The surface covered by this binder ran across helices, strands and loops of an HTH arsR-type domain-containing protein from Acetobacteraceae. It was rich in arginine, with polar side chains and small hydrophobic patches in between.

The target sequence was: MTVLLPLEKSRELAEWLRILAQPQRLMILSALLDSTHAVSELETMTGIGQPTLSQHLGALRRAGLIESQRESRAIHYCWADTPDARRARVLLMSLQPGALPPELPSPTPEATPGPAASARFARILHP

The starting minibinder, 65 residues long, was: PKELVDFLYQRDEDIDDAFEDGVDAVRERFAGENPELVERAIERAEAGFEKFQEKYFAFVALVRQ

Structure prediction before any mutation:
């Protein structure tokens, strides 16, 4: 695990997180945690109407987080099977009410890569 | 009505993808030459596409009835 993200990687991470940082997108993604859903089911579950729902679904699909399935003639959505989708799914599951955060690995005694002055990522691992 | 609504939802996905592909192509082709002009033109196109989507889903709502 890297304790410092280079600037370019930090920008990429921030852009990726920005895709998720919209309340209605989080509602859609959480609705899909349990199963595949048709668009009309997502409308009912989330209360998001059209065209807003379609716009969010498109953005999430282009980001590689969800995928559409055209089973028969109906269109359904589910979480994609990409690394980014898996990361976002784990993040969202860890943030559900009552969920415990994943346990973090302990840093090794000699794993001090370079000049990272404030490693926010490792803040609680050493009680 | 369900089958037609399902068909229209699938067409919406295709139309949305085609629009976004066009926006990406314009950025790739022209933004290096006139970036501010290109971004303003894209904003106008995106606003127009949003109005199109409103009418499209108003049509879908009539079909659903």
């Amino acid at each position: 695990m890297t304790v410092l993200l280079p600037l370019e990687k930090s920008r990429e991470l921030a852009e990726w997180l920005r895709i998720l940082a919209q309340p209605q997108r989080l509602m859609i993604l959480s609705a899909l945690l349990d199963s595949t859903h048709a668009v009309s089911e997502l409308e009912t579950m989330t209360g998001i109407g059209q065209p807003t729902l379609s716009q969010h679904l498109g953005a999430l699909r282009r980001a590689g987080l969800i995928e559409s399935q055209r089973e028969s003639r109906a269109i359904h959505y589910c979480w994609a099977d990409t690394p980014d989708a898996r990361r976002a799914r784990v993040l969202l599951m860890s943030l559900q009410p009552g969920a415990l955060p994943p346990e973090l690995p302990s840093p090794t005694p000699e794993a001090t890569p370079g000049p990272a002055a404030s490693a926010r990522f490792a803040r609680i691992l050493h009680p | 009505p369900k089958e037609l609504v399902d068909f229209l939802y699938q067409r919406d996905e295709d139309i949305d993808d085609a629009f976004e592909d066009g926006v990406d192509a314009v950025r790739e082709r022209f933004a290096g030459e006139n970036p501010e002009l290109v971004e303003r033109a894209i904003e106008r196109a995106e606003a127009g596409f949003e109005k199109f989507q409103e009418k499209y889903f108003a049509f879908v709502a009539l079909v659903r009835q």

Every structure and every effect on binding described here was a computational prediction, not an experimental measurement. Each round altered the best design so far, which we'll call the template.

The first round paired Gln10Ala, in the binder's first helix, with Arg64Lys, in its second, and the ranking hardly moved, so neither was kept. Alanine gave up glutamine's hydrogen bonds to target Arg70 and Arg73, while lysine preserved the salt bridge to target Glu43. Either positive side chain seemed able to serve there.

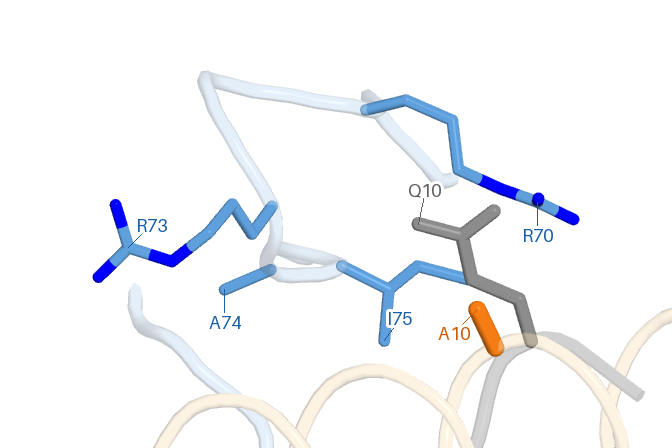
Gln10Ala is shown with the old side chain gray, the new one orange, and target Arg70, Arg73, Ala74 and Ile75 blue. Throughout, dashed lines are the polar contacts of just the one model drawn; the text goes by what most predictions agree on, which may be fewer bonds.

Glu50His, in the second helix, ranked better and became the template. Both side chains only grazed target Gln55, so the contacts offered no clear explanation.

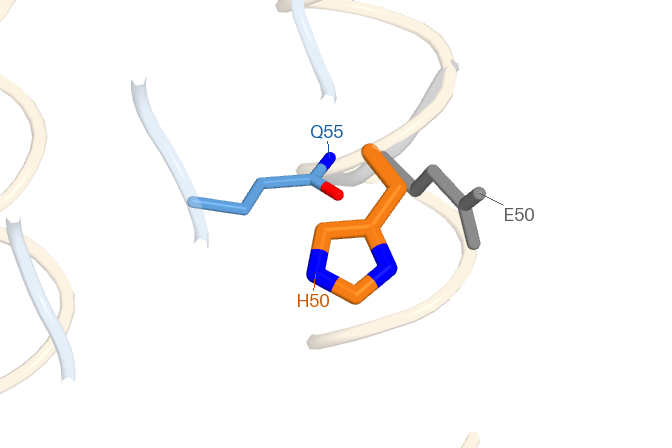
Glu50His is shown beside target Gln55.

Next came Asp14Glu, in the first helix, and predicted affinity fell. Aspartate had formed a salt bridge with target Arg70, whereas glutamate found no lasting partner, and binder Gln10 lost its hydrogen bonds too. Since the charge was unchanged, the extra methylene probably put the carboxylate out of position.

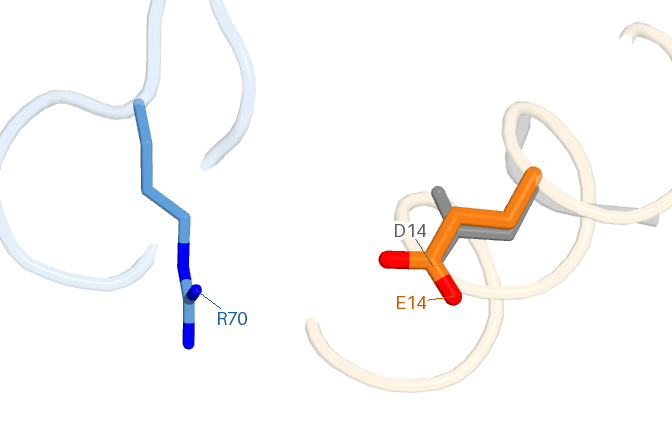
Asp14Glu appears with target Arg70.

One helical turn along, Asp17Gln underperformed in silico. A salt bridge to target Arg61 became a hydrogen bond, and binder Gln10 and Glu13 lost some contacts. Although binder Glu20 picked up a bridge to Arg61, a neutral amide was apparently a poor replacement for an acid facing this arginine.

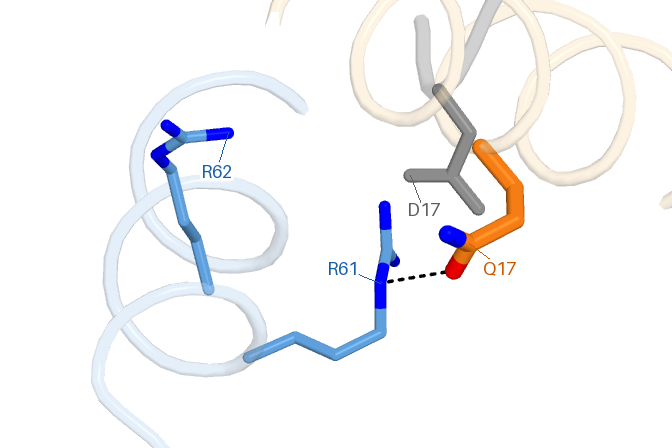
Asp17Gln is drawn with target Arg61 and Arg62.

With Gln53Ile, in the second helix, the modelled interaction got weaker. Isoleucine still rested against target Pro51 but could not reproduce glutamine's hydrogen bond to target Gln55. Binder His50 now bonded to that residue, seemingly without making up the loss.

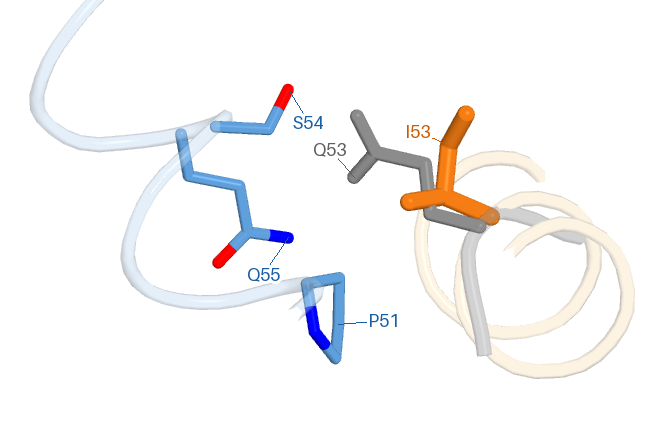
Gln53Ile is shown with target Pro51, Ser54 and Gln55.

Back in the first helix, Glu13His ranked about level, so the template stayed. Glutamate had made salt bridges to target Arg61 and Arg70 and hydrogen bonds to Ser68 and Tyr77. Histidine gave up the bridges but still lay against target Arg61 and Ile75, and hydrogen-bonded to Arg61 and Tyr77. New contacts from binder Asp6 and Tyr9 to target Ser40 may have helped balance the exchange.

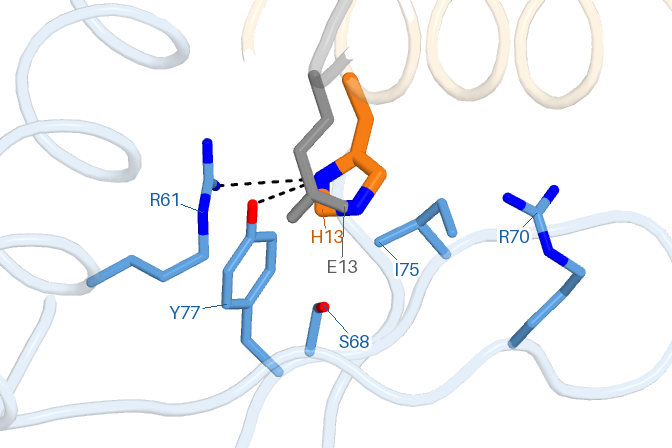
Glu13His appears among target Arg61, Ser68, Arg70, Ile75 and Tyr77.

The predicted effect of Gln10Trp was strongly negative. Tryptophan spread over target Arg70, Arg73 and Ile75, but lost glutamine's hydrogen bond to the Arg73 backbone. Alanine had shed that bond in the first round without evident cost, so the ring's bulk was the likelier problem.

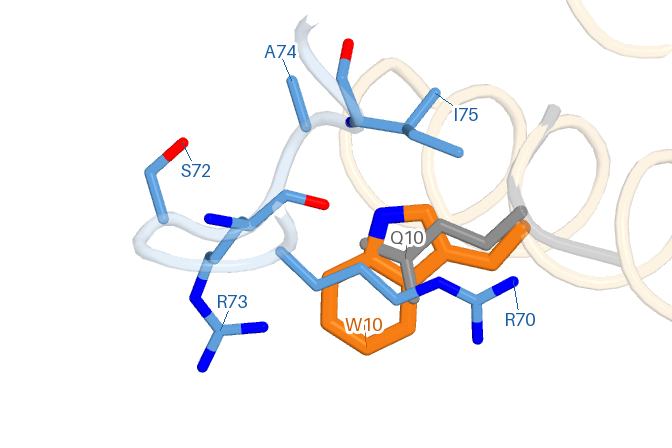
Gln10Trp is drawn with target Arg70 and Ser72 through Ile75.

Arg64Val, near the binder's C-terminus, ranked far worse. The salt bridge to target Glu43 disappeared, and the short, uncharged valine made no persistent contact. Together with the earlier lysine, this suggested a need for a long, positive side chain.

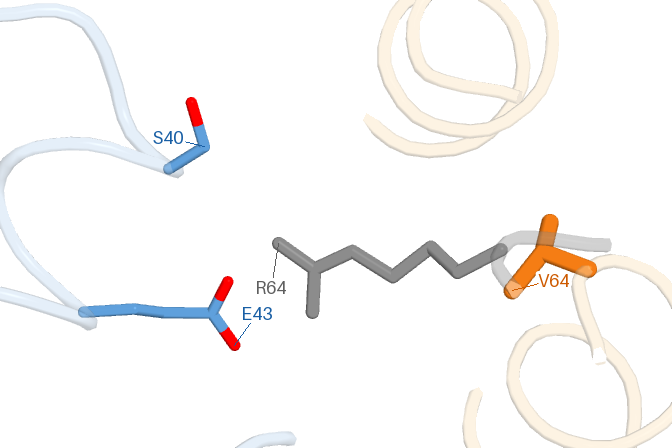
Arg64Val is shown with target Ser40 and Glu43.

With Asp6Pro, early in the first helix, predicted affinity fell sharply. Aspartate had leaned on target Ala74, but the variant could not be placed reliably on the target. Proline lacks a backbone amide hydrogen and may have disrupted the helix.

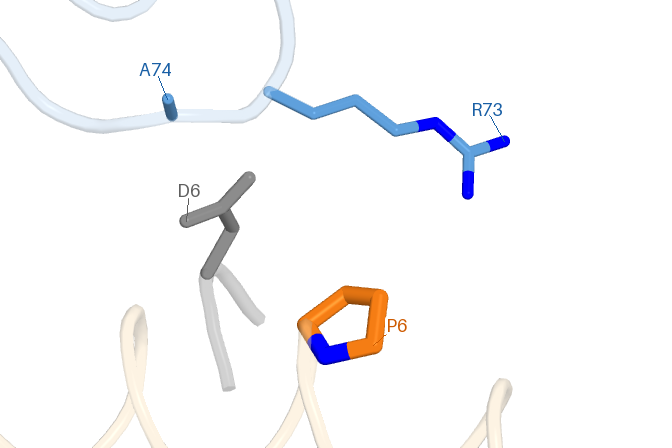
Asp6Pro is laid onto the earlier design's pose, beside target Arg73 and Ala74.

Glu20Tyr, farther along that helix, outperformed the template in silico and was carried forward. Tyrosine gave up a salt bridge to target Arg62 while remaining packed against it, and binder Gln10 gained contact with target Ile75. An aromatic ring offers arginine a broad, electron-rich face, which may have suited this spot better than another acid.

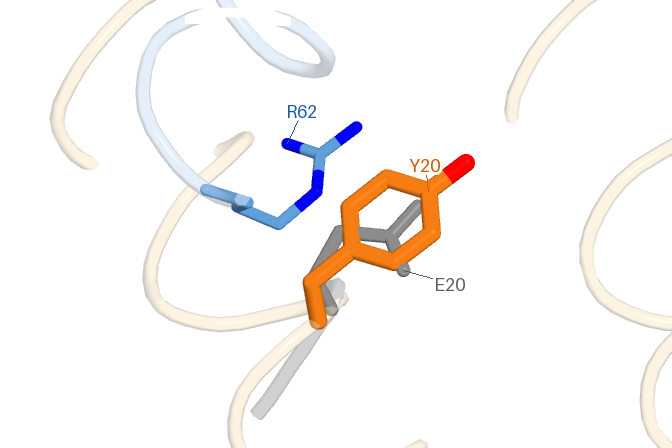
Glu20Tyr appears beside target Arg62.

Gln10Ala then returned alone, had a neutral predicted effect, and was set aside. Alanine lost the packing against target Arg70 and the bond to Arg73, yet retained a backbone hydrogen bond to Arg70 and contact with Ile75. Most of the glutamine side chain appeared dispensable.

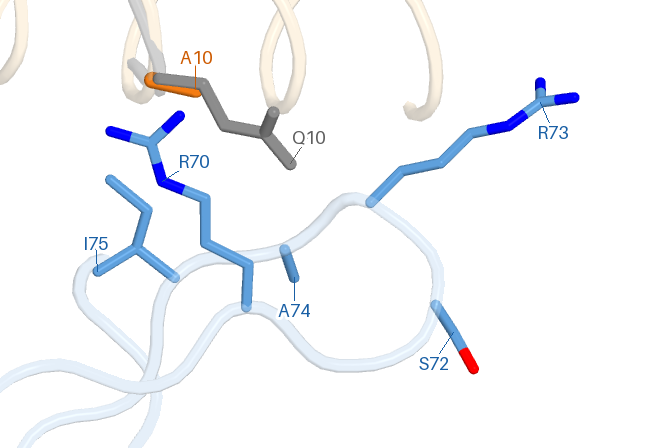
Gln10Ala is shown with target Arg70 and Ser72 through Ile75.

Phe57Ser, in the second helix, made the modelled interaction much weaker. Phenylalanine had covered target Gln50, Pro51 and Ser54, while serine reached only Gln50 and Pro51. A small polar group presumably buried far less of this patch.

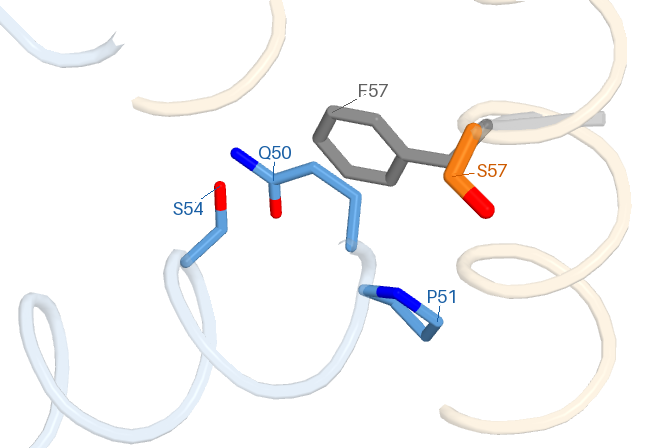
Phe57Ser is drawn with target Gln50, Pro51 and Ser54.

The next round combined Gln10Ala with Glu13His, and predicted affinity rose, making this the template. Ala10 kept only its contact with target Ile75. His13 lost glutamate's salt bridges and its bond to target Tyr77, but still packed against Arg61 and Ile75 and bonded to Ser68. Elsewhere, binder Asp6 gained a hydrogen bond to target Ser40, and binder Tyr9 settled against target Ser40 and Glu43.

Each substitution had been neutral alone, although histidine was tried before Tyr20 arrived. Perhaps together they let the first helix seat more comfortably, but neither could take the credit by itself.

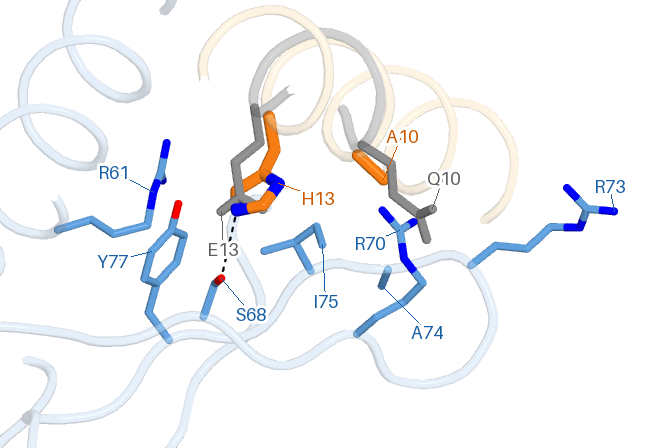
Gln10Ala and Glu13His appear with target residues including Arg61, Ser68, Arg70 and Ile75.

Asp6Glu left the ranking essentially unchanged and was not kept. Either acid hydrogen-bonded to target Ser40 and touched Ala74, so extra length seemed easier to accommodate here than at binder position 14.

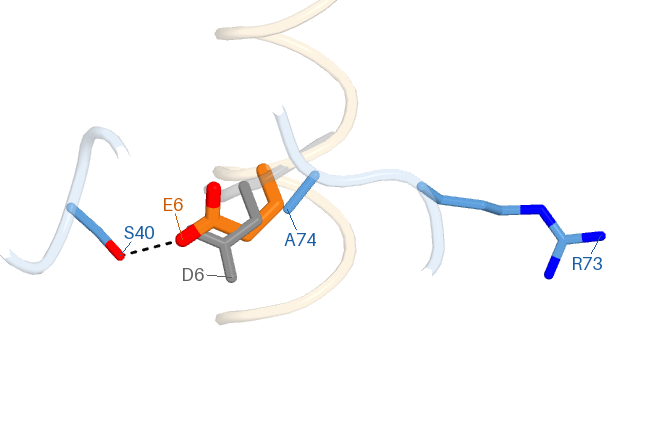
Asp6Glu is shown with target Ser40, Arg73 and Ala74.

Together, Ala10Tyr and His13Asn ranked worse. Tyrosine reached beyond target Ile75 to Arg70, Arg73 and Ala74, and bonded to the backbone of Arg70 and Ser72. Asparagine traded histidine's packing against target Arg61 and bond to Ser68 for hydrogen bonds to Arg61 and Tyr77. Meanwhile, binder Asp6 and Tyr9 lost their recently gained contacts. The result echoed the earlier tryptophan, though either substitution could have been responsible.

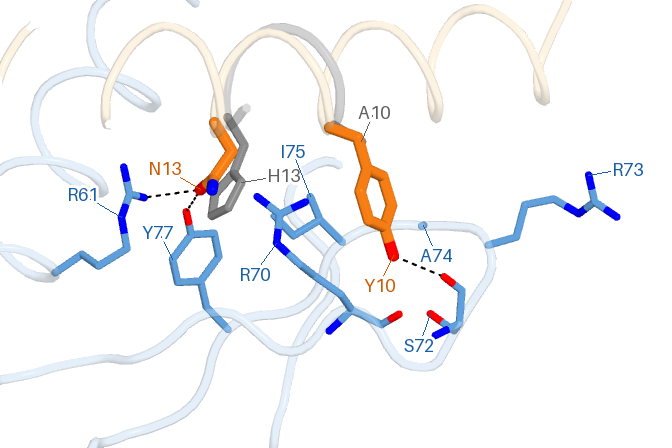
Ala10Tyr and His13Asn are drawn with target Arg61, Arg70, Ser72 through Ile75, and Tyr77.

Glu54Gln, in the second helix, left predicted affinity steady, and the template was retained. Both residues merely brushed target Pro51, so the charge probably mattered little.

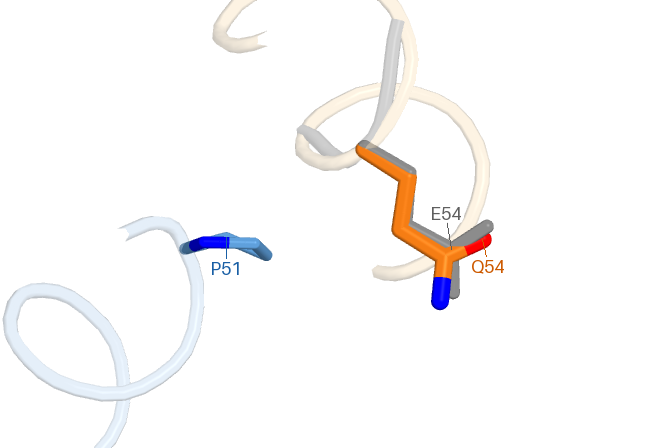
Glu54Gln appears beside target Pro51.

Phe57Leu underperformed badly in silico. Leucine touched the same target residues as phenylalanine, Gln50, Pro51 and Ser54, but contacts shifted around it: binder Arg64 gained some, while binder Asp12 lost its hydrogen bond to target Ser54 and binder His50 came away from target Gln55. With serine also faring poorly, the ring's size and flat shape seemed to matter beyond hydrophobicity alone.

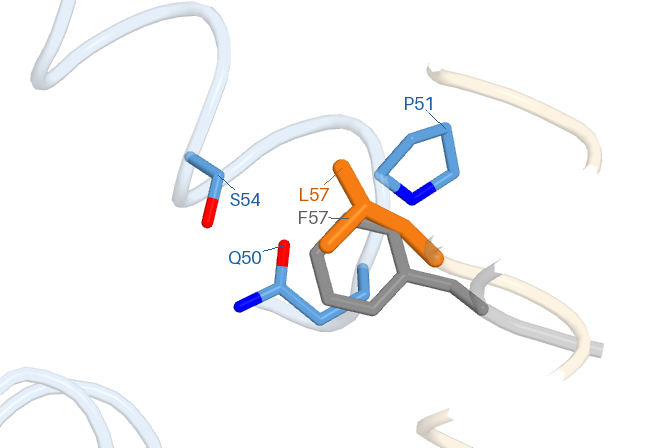
Phe57Leu is shown with target Gln50, Pro51 and Ser54.

The best design overall carried Gln10Ala, Glu13His, Glu20Tyr and Glu50His, and it ranked far better than the start, with a confidently predicted interface.

Its sequence was: PKELVDFLYARDHDIDDAFYDGVDAVRERFAGENPELVERAIERAEAGFHKFQEKYFAFVALVRQ

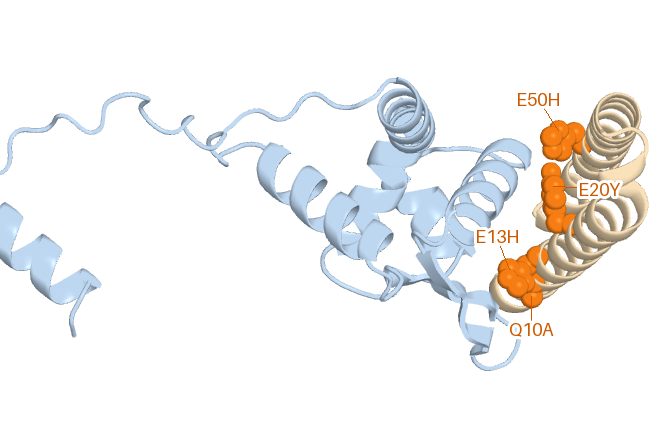
The whole final complex is shown with the target pale blue, the binder pale orange, and side chains that differ from the start as orange spheres.

So what did this target want from a binder? Along the first helix, the predictions favored a short acid at position 14 for target Arg70, an acid at 17 for Arg61, and tyrosine at 20 against Arg62. They preferred alanine at 10 paired with histidine at 13, both over target Ile75, and accepted either acid at 6. Binder Tyr9, Asp12 and Asp16 also made contacts but were never varied.

Along the second helix, the predictions favored phenylalanine at 57 over the patch around target Pro51, glutamine at 53 and histidine at 50 beside target Gln55, and a long, positive side chain at 64 for target Glu43. They argued against proline at 6, bulky rings at 10, a longer acid at 14, loss of the charge at 17 or 64, loss of the hydrogen bond at 53, and smaller side chains at 57.